A proline near the start of a helix is the landmark of this binding site on ClpS, the ATP-dependent Clp protease adaptor, here from Planctomycetota. The binder is a nanobody of 121 residues. Its structures, and every verdict on whether a replacement helps, hurts or leaves binding alone, come from computation rather than measurement.

Target sequence: MTQPTATTNPLSIPRSSATTRPVSTPSTSVTKLPPWKVVLHNDAVNEMEHVVESLCRFARLSVPAATRCTMEAHKKGLSMVLATHREHAELVAEQLTSLSLCVTIEAC

Starting nanobody: EVQLVESGGGLVQPGGSLRLSCAASGRDVSRASFGWFRQAPGKGRELVASINESGSDIYYPDSVEGRFTISRDNAKRMVYLQMNSLRAEDTAVYYCAAFLLPPGRPGELYWGQGTQVTVSS

Numbering is sequential along each chain and follows no antibody scheme. The target's proline, Pro64, meets the nanobody's second binding loop, CDR2, while CDR1 touches neighbouring Ser62 and Val63. CDR3 lies along target residues Glu53, Cys56, Arg57 and Arg60, and the framework reaches the target's Met48 and Glu49. Each mutant is made from, and compared with, the best design so far, called the baseline.

## Mutant 1: S56M/R105Y

S56M/R105Y is predicted to leave binding essentially unchanged, so the baseline stays. Binder position 56 has no steady target contact as either serine or methionine. In CDR3, Arg105 makes a backbone hydrogen bond to the target's Arg60, which Tyr105 only grazes. Losing that bond seems to cost little, unless the two replacements offset each other.

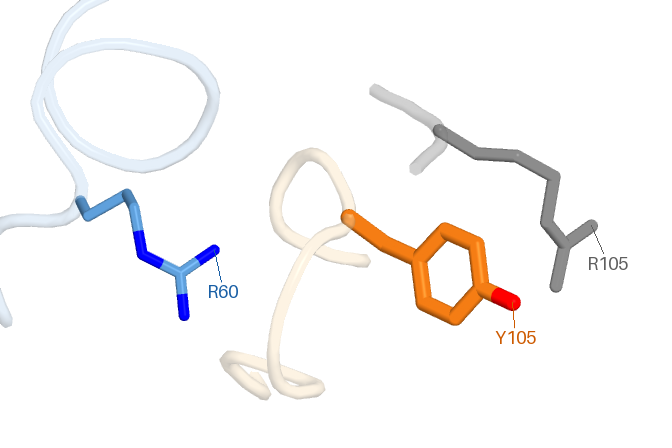
R105Y beside target Arg60, with the old side chain gray, the new one orange and the target blue. Each close-up shows one of several predicted models, with close polar atoms joined by dashes; a bond that most other predictions lack is treated as absent in the text.

## Mutant 2: S33P/L101V

S33P/L101V is predicted to weaken binding and is dropped. Binder Ser33 rests against the target's Ser62 and hydrogen-bonds to the backbone of Val63, while binder Leu101 lies against target Arg60. The mutant has no reliably modelled position. Proline cannot donate a hydrogen bond and valine has less reach than leucine, so either could be responsible.

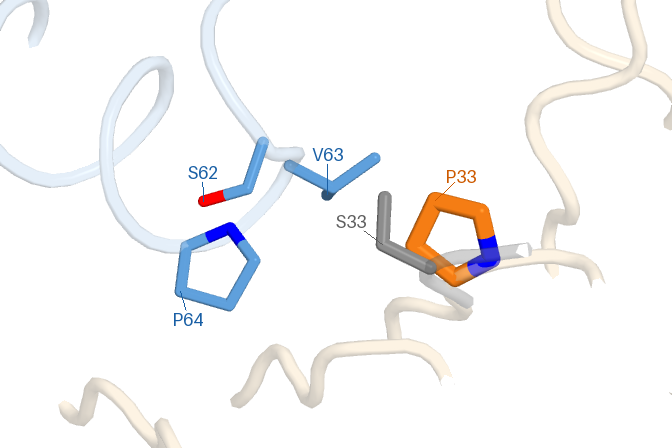
S33P with target Ser62, Val63 and Pro64.

## Mutant 3: S50W/P102S

With S50W/P102S, the nanobody is predicted to bind far more weakly. In the baseline, Ser50 sits against the target's Val63 and Pro64, and the backbone of binder Pro102 hydrogen-bonds to target Arg60. The mutant cannot be placed with confidence. Tryptophan may be too large to fit against the helix, and losing proline may loosen CDR3.

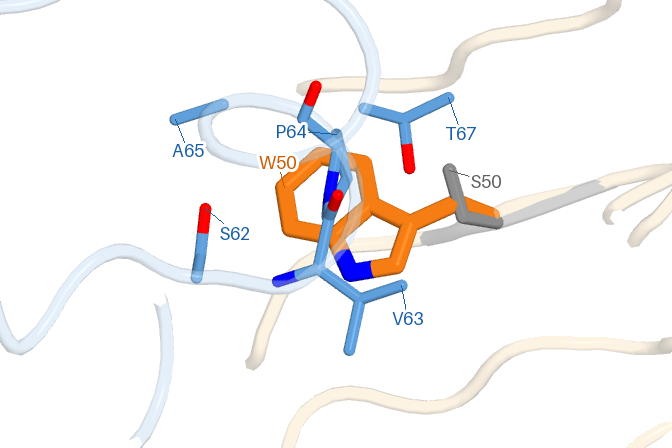
S50W laid onto the baseline pose, near target Val63, Pro64 and Thr67.

## Mutant 4: I51Y/G55T

I51Y/G55T is predicted to weaken binding sharply. In CDR2, Ile51 only brushes the target's Pro64 and Gly55 has no lasting contact, so contacts do not explain the result, and no dependable complex emerges. The replacements might disturb the shape of the loop itself.

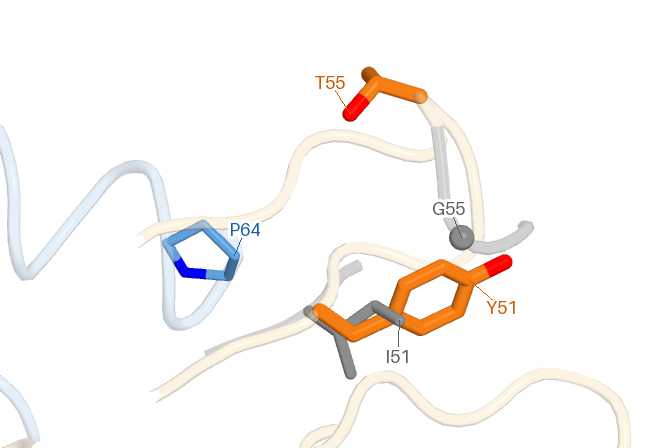
I51Y and G55T with target Pro64.

## Mutant 5: G35R/G55R

The G35R/G55R mutant is predicted to bind much more weakly, and its placement is uncertain. Binder Gly35 just reaches the target's Val63, while binder Gly55 makes no steady contact. A long, charged arginine could be hard to accommodate beside that valine, although the replacement at 55 may contribute too.

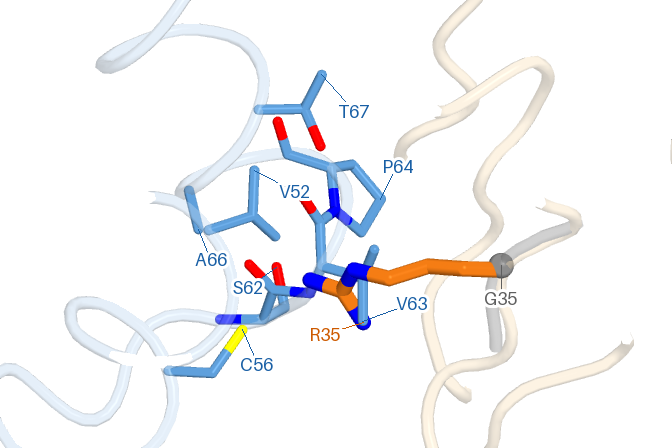
G35R laid onto the baseline pose, with target residues including Val52, Cys56 and Val63.

## Mutant 6: S33F/F99L

Far weaker binding is predicted for S33F/F99L, which yields no trustworthy pose. Phenylalanine at binder position 33 removes the hydroxyl available to the target's Val63 backbone and adds a bulky ring. Leucine replaces binder Phe99, which lies against target Cys56 and Arg57. The two effects cannot be separated here.

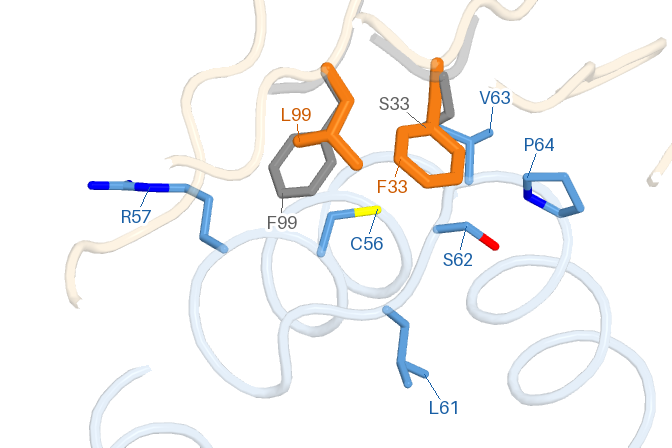
F99L and S33F with target residues including Cys56, Arg57, Ser62 and Val63.

## Mutant 7: S33F/G107D

S33F/G107D is also predicted to weaken binding greatly, leaving the starting design as the baseline. Binder Gly107 hydrogen-bonds backbone to backbone with the target's Arg57, a close approach that aspartate might obstruct, but the mutant's own contacts are unresolved. Every mutant so far that replaces binder Ser33 fares worse, which suggests, without isolating it, that serine suits this spot.

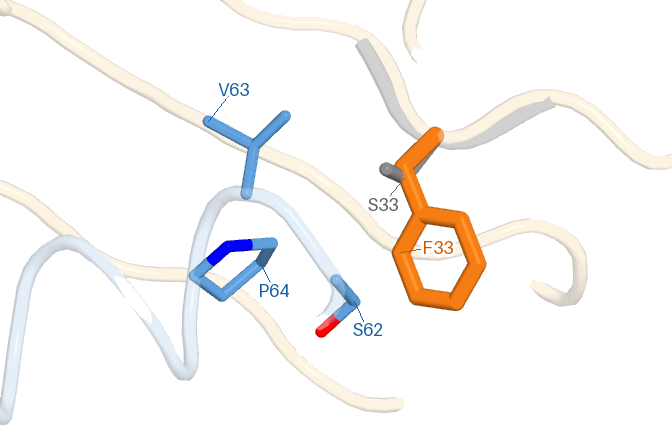
S33F laid onto the baseline pose, beside target Ser62, Val63 and Pro64.

## Mutant 8: N52D/R105G

N52D/R105G is predicted to bind more tightly and becomes the baseline. Binder Asn52 only skims the target's Ser62 and Pro64, whereas Asp52 settles against Pro64. Binder Gly105 keeps the backbone hydrogen bond to target Arg60, which evidently needs no side chain at 105. Both replacements make the nanobody less positive, which may suit a site bearing Arg57, Arg60 and Arg68, but neither can be credited alone.

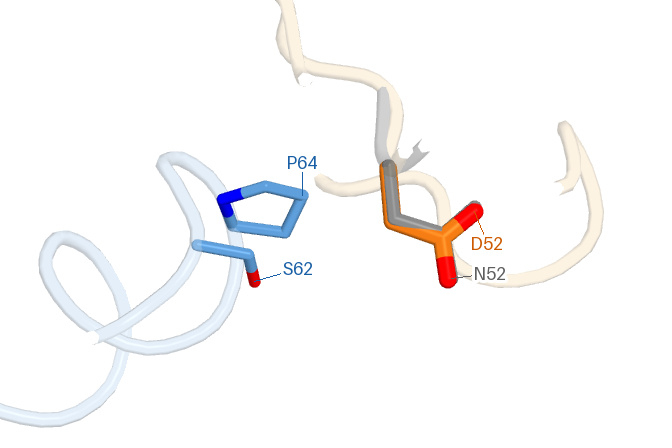
N52D with target Ser62 and Pro64.

## Mutant 9: G107A/L109F

G107A/L109F is predicted to strengthen binding, and both replacements are carried forward. Binder Ala107 rests against the target's Arg57 in place of glycine's backbone hydrogen bond. Phe109 keeps leucine's contact with target Glu53 and extends to Cys56.

Elsewhere, binder Ser33 gains packing against target Val63, and binder Arg45 a backbone hydrogen bond with target Glu49. CDR3 gives up the bonds from Pro102 and Gly105 to target Arg60, and Pro106 leaves target Phe58. The new contacts appear to outweigh these losses.

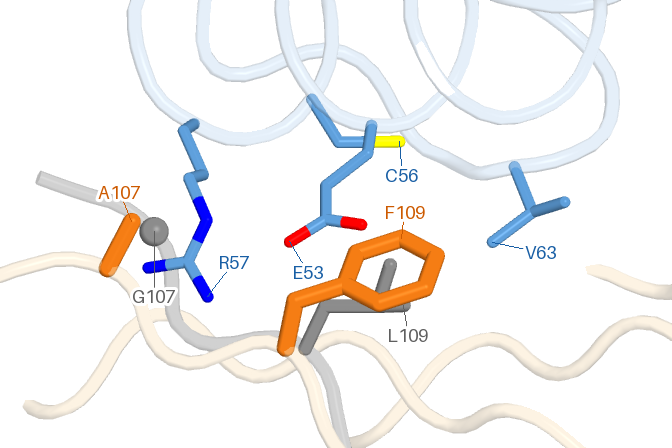
L109F and G107A with target Glu53, Cys56, Arg57 and Val63.

## Mutant 10: Y59K/F99W

The nanobody carrying Y59K/F99W is predicted to bind far more weakly, with no well-defined complex. Binder Tyr59 spreads across the target's Pro64, Thr67, Arg68 and Met71. Lysine would lose that broad ring surface and bring a positive charge near Arg68. Tryptophan may also overfill the space where binder Phe99 meets target Cys56, Arg57 and Leu61.

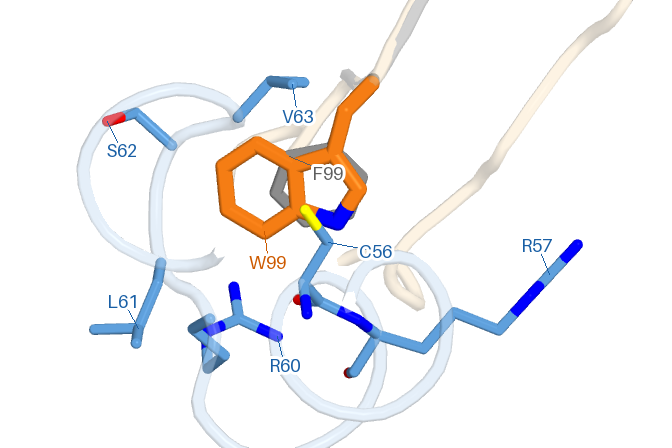
F99W laid onto the baseline pose, with target residues including Cys56, Arg57 and Leu61.

## Mutant 11: S50H

S50H alone is predicted to weaken binding severely. The binder's small serine fits against target Val63 and Pro64, and with histidine there the nanobody finds no convincing position. Crowding is the likely reason, and it would also fit the earlier mutant containing S50W.

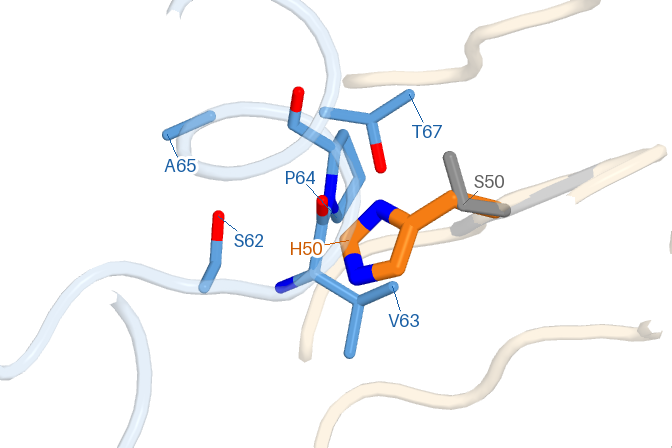
S50H laid onto the baseline pose, near target Val63, Pro64 and Thr67.

## Mutant 12: D52F

Much weaker binding is predicted with D52F. Binder Asp52 lies against the target's Pro64, while the phenylalanine's contacts cannot be assigned reliably. Aromatic rings often stack well on proline, but this position may lack the room, or may benefit from aspartate's polarity and charge.

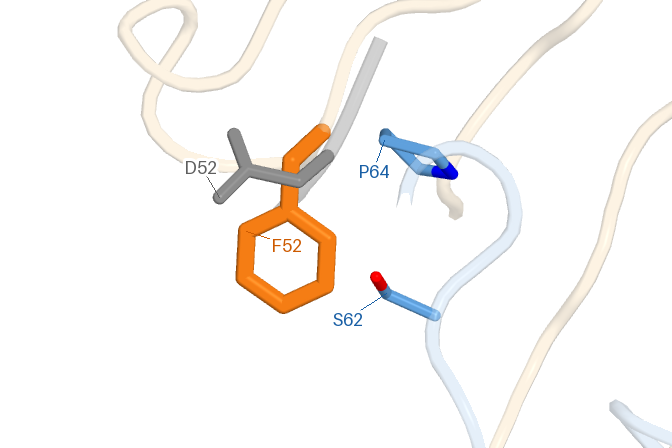
D52F with target Ser62 and Pro64.

## Mutant 13: A107I

The A107I mutant is predicted to bind more weakly, so alanine stays. Binder Ala107 touches the target's Arg57, but Ile107 instead packs against target Glu53 and makes a backbone hydrogen bond to it, with the nanobody sitting differently. The branched side chain probably does not fit the original arrangement, and its new contacts seem not to compensate.

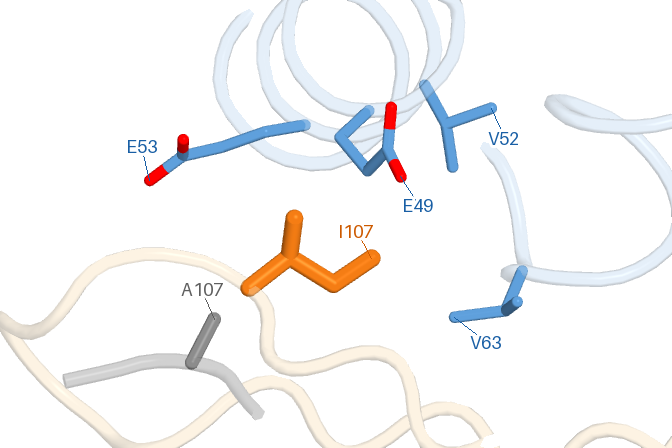
A107I with the old binder laid onto the new pose, near target Glu49, Val52, Glu53 and Val63.

## Mutant 14: F99Y

F99Y is predicted to weaken binding and is set aside. Binder Tyr99 keeps phenylalanine's contacts with target Cys56 and Leu61, loses Arg57, adds Arg60 and Ser62, and hydrogen-bonds to the Cys56 backbone. These richer contacts do not explain the decline. Perhaps fitting a longer side chain and stripping water from its hydroxyl costs more than the bond returns.

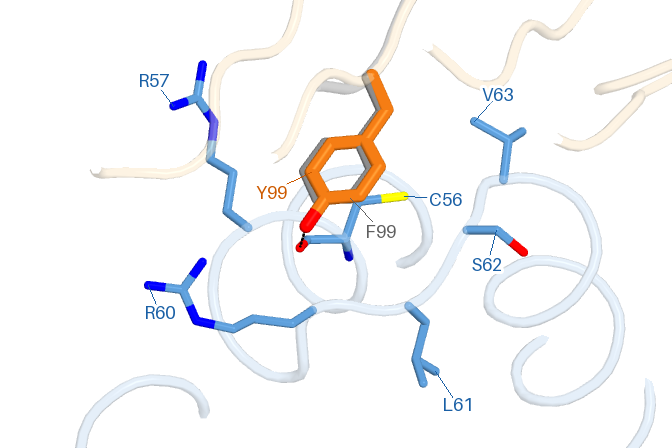
F99Y with target residues including Cys56, Arg57, Arg60, Leu61 and Ser62.

## Mutant 15: F99A

With F99A, the nanobody is predicted to bind far more tightly, and this becomes the baseline. Binder Ala99 still touches the target's Cys56 but no longer reaches Arg57 or Leu61. Meanwhile, binder Pro102 and Gly105 regain their backbone hydrogen bonds to target Arg60, and binder Phe109 picks up target Arg57.

A plausible reading is that, with Phe109 present, a second ring at 99 crowds CDR3, and removing it lets the loop settle. That fits the tyrosine and tryptophan mutants. The leucine mutant is no clean test, since it lacks Phe109 and also carries S33F.

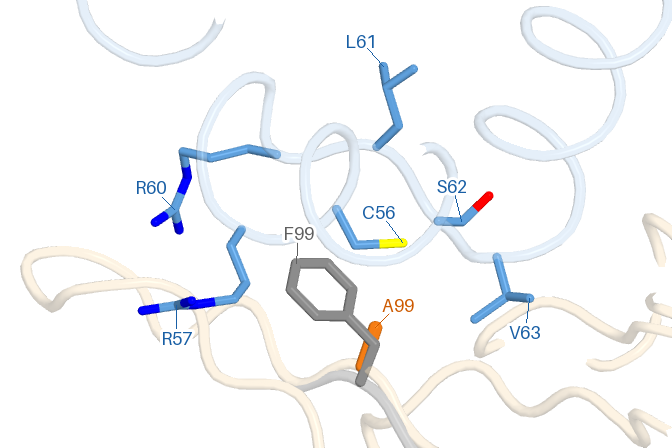
F99A with target residues including Cys56, Arg57, Arg60 and Leu61.

## Mutant 16: F109D

F109D is predicted to weaken binding drastically and is not kept. Binder Phe109 covers the target's Glu53, Cys56 and Arg57, and the mutant has no credible pose. Aspartate probably both forfeits that packing and brings a negative charge too near Glu53.

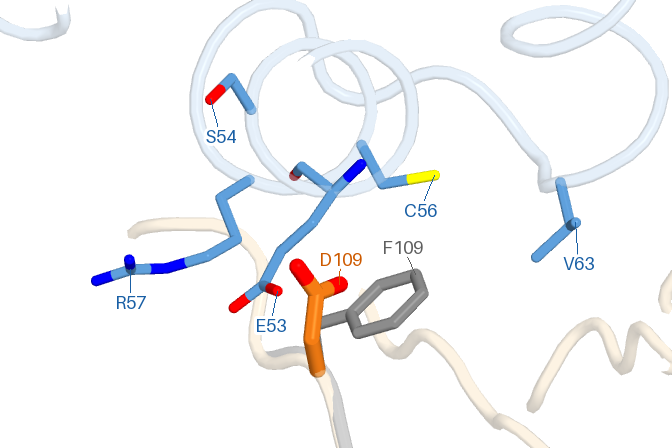
F109D laid onto the baseline pose, with target residues including Glu53, Cys56 and Arg57.

## The resulting design

The best design overall is mutant 15, which carries N52D/F99A/R105G/G107A/L109F and is predicted to bind far more tightly than the start, with a confidently modelled interface.

Final nanobody: EVQLVESGGGLVQPGGSLRLSCAASGRDVSRASFGWFRQAPGKGRELVASIDESGSDIYYPDSVEGRFTISRDNAKRMVYLQMNSLRAEDTAVYYCAAALLPPGGPAEFYWGQGTQVTVSS

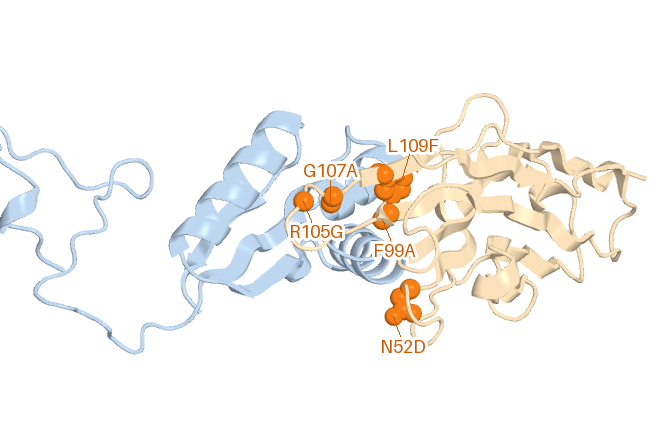
The whole final complex, with the target pale blue, the binder pale orange and side chains that differ from the start as orange spheres.

Around the target's Val63 and Pro64, the predictions favor small polar binder residues: Ser33, Ser50 and Asp52. Further along that helix, binder Tyr59 supplies a broad ring and binder Asp57 forms a salt bridge with target Arg68. Framework residues Phe37, Arg45, Leu47 and Trp111 cover the region around target Met48 and Glu49, although they and Asp57 are untested by replacement.

In CDR3, the predictions favor one aromatic ring, at 109, across the target's Glu53, Cys56 and Arg57, with alanines at 99 and 107. Binder positions 101, 102 and 105 hold target Arg60 through their backbones, and glycine suffices at 105. The replacements to avoid are bulky side chains at binder positions 50, 52, 107 and probably 33, a ring at 99 alongside Phe109, and aspartate at 109.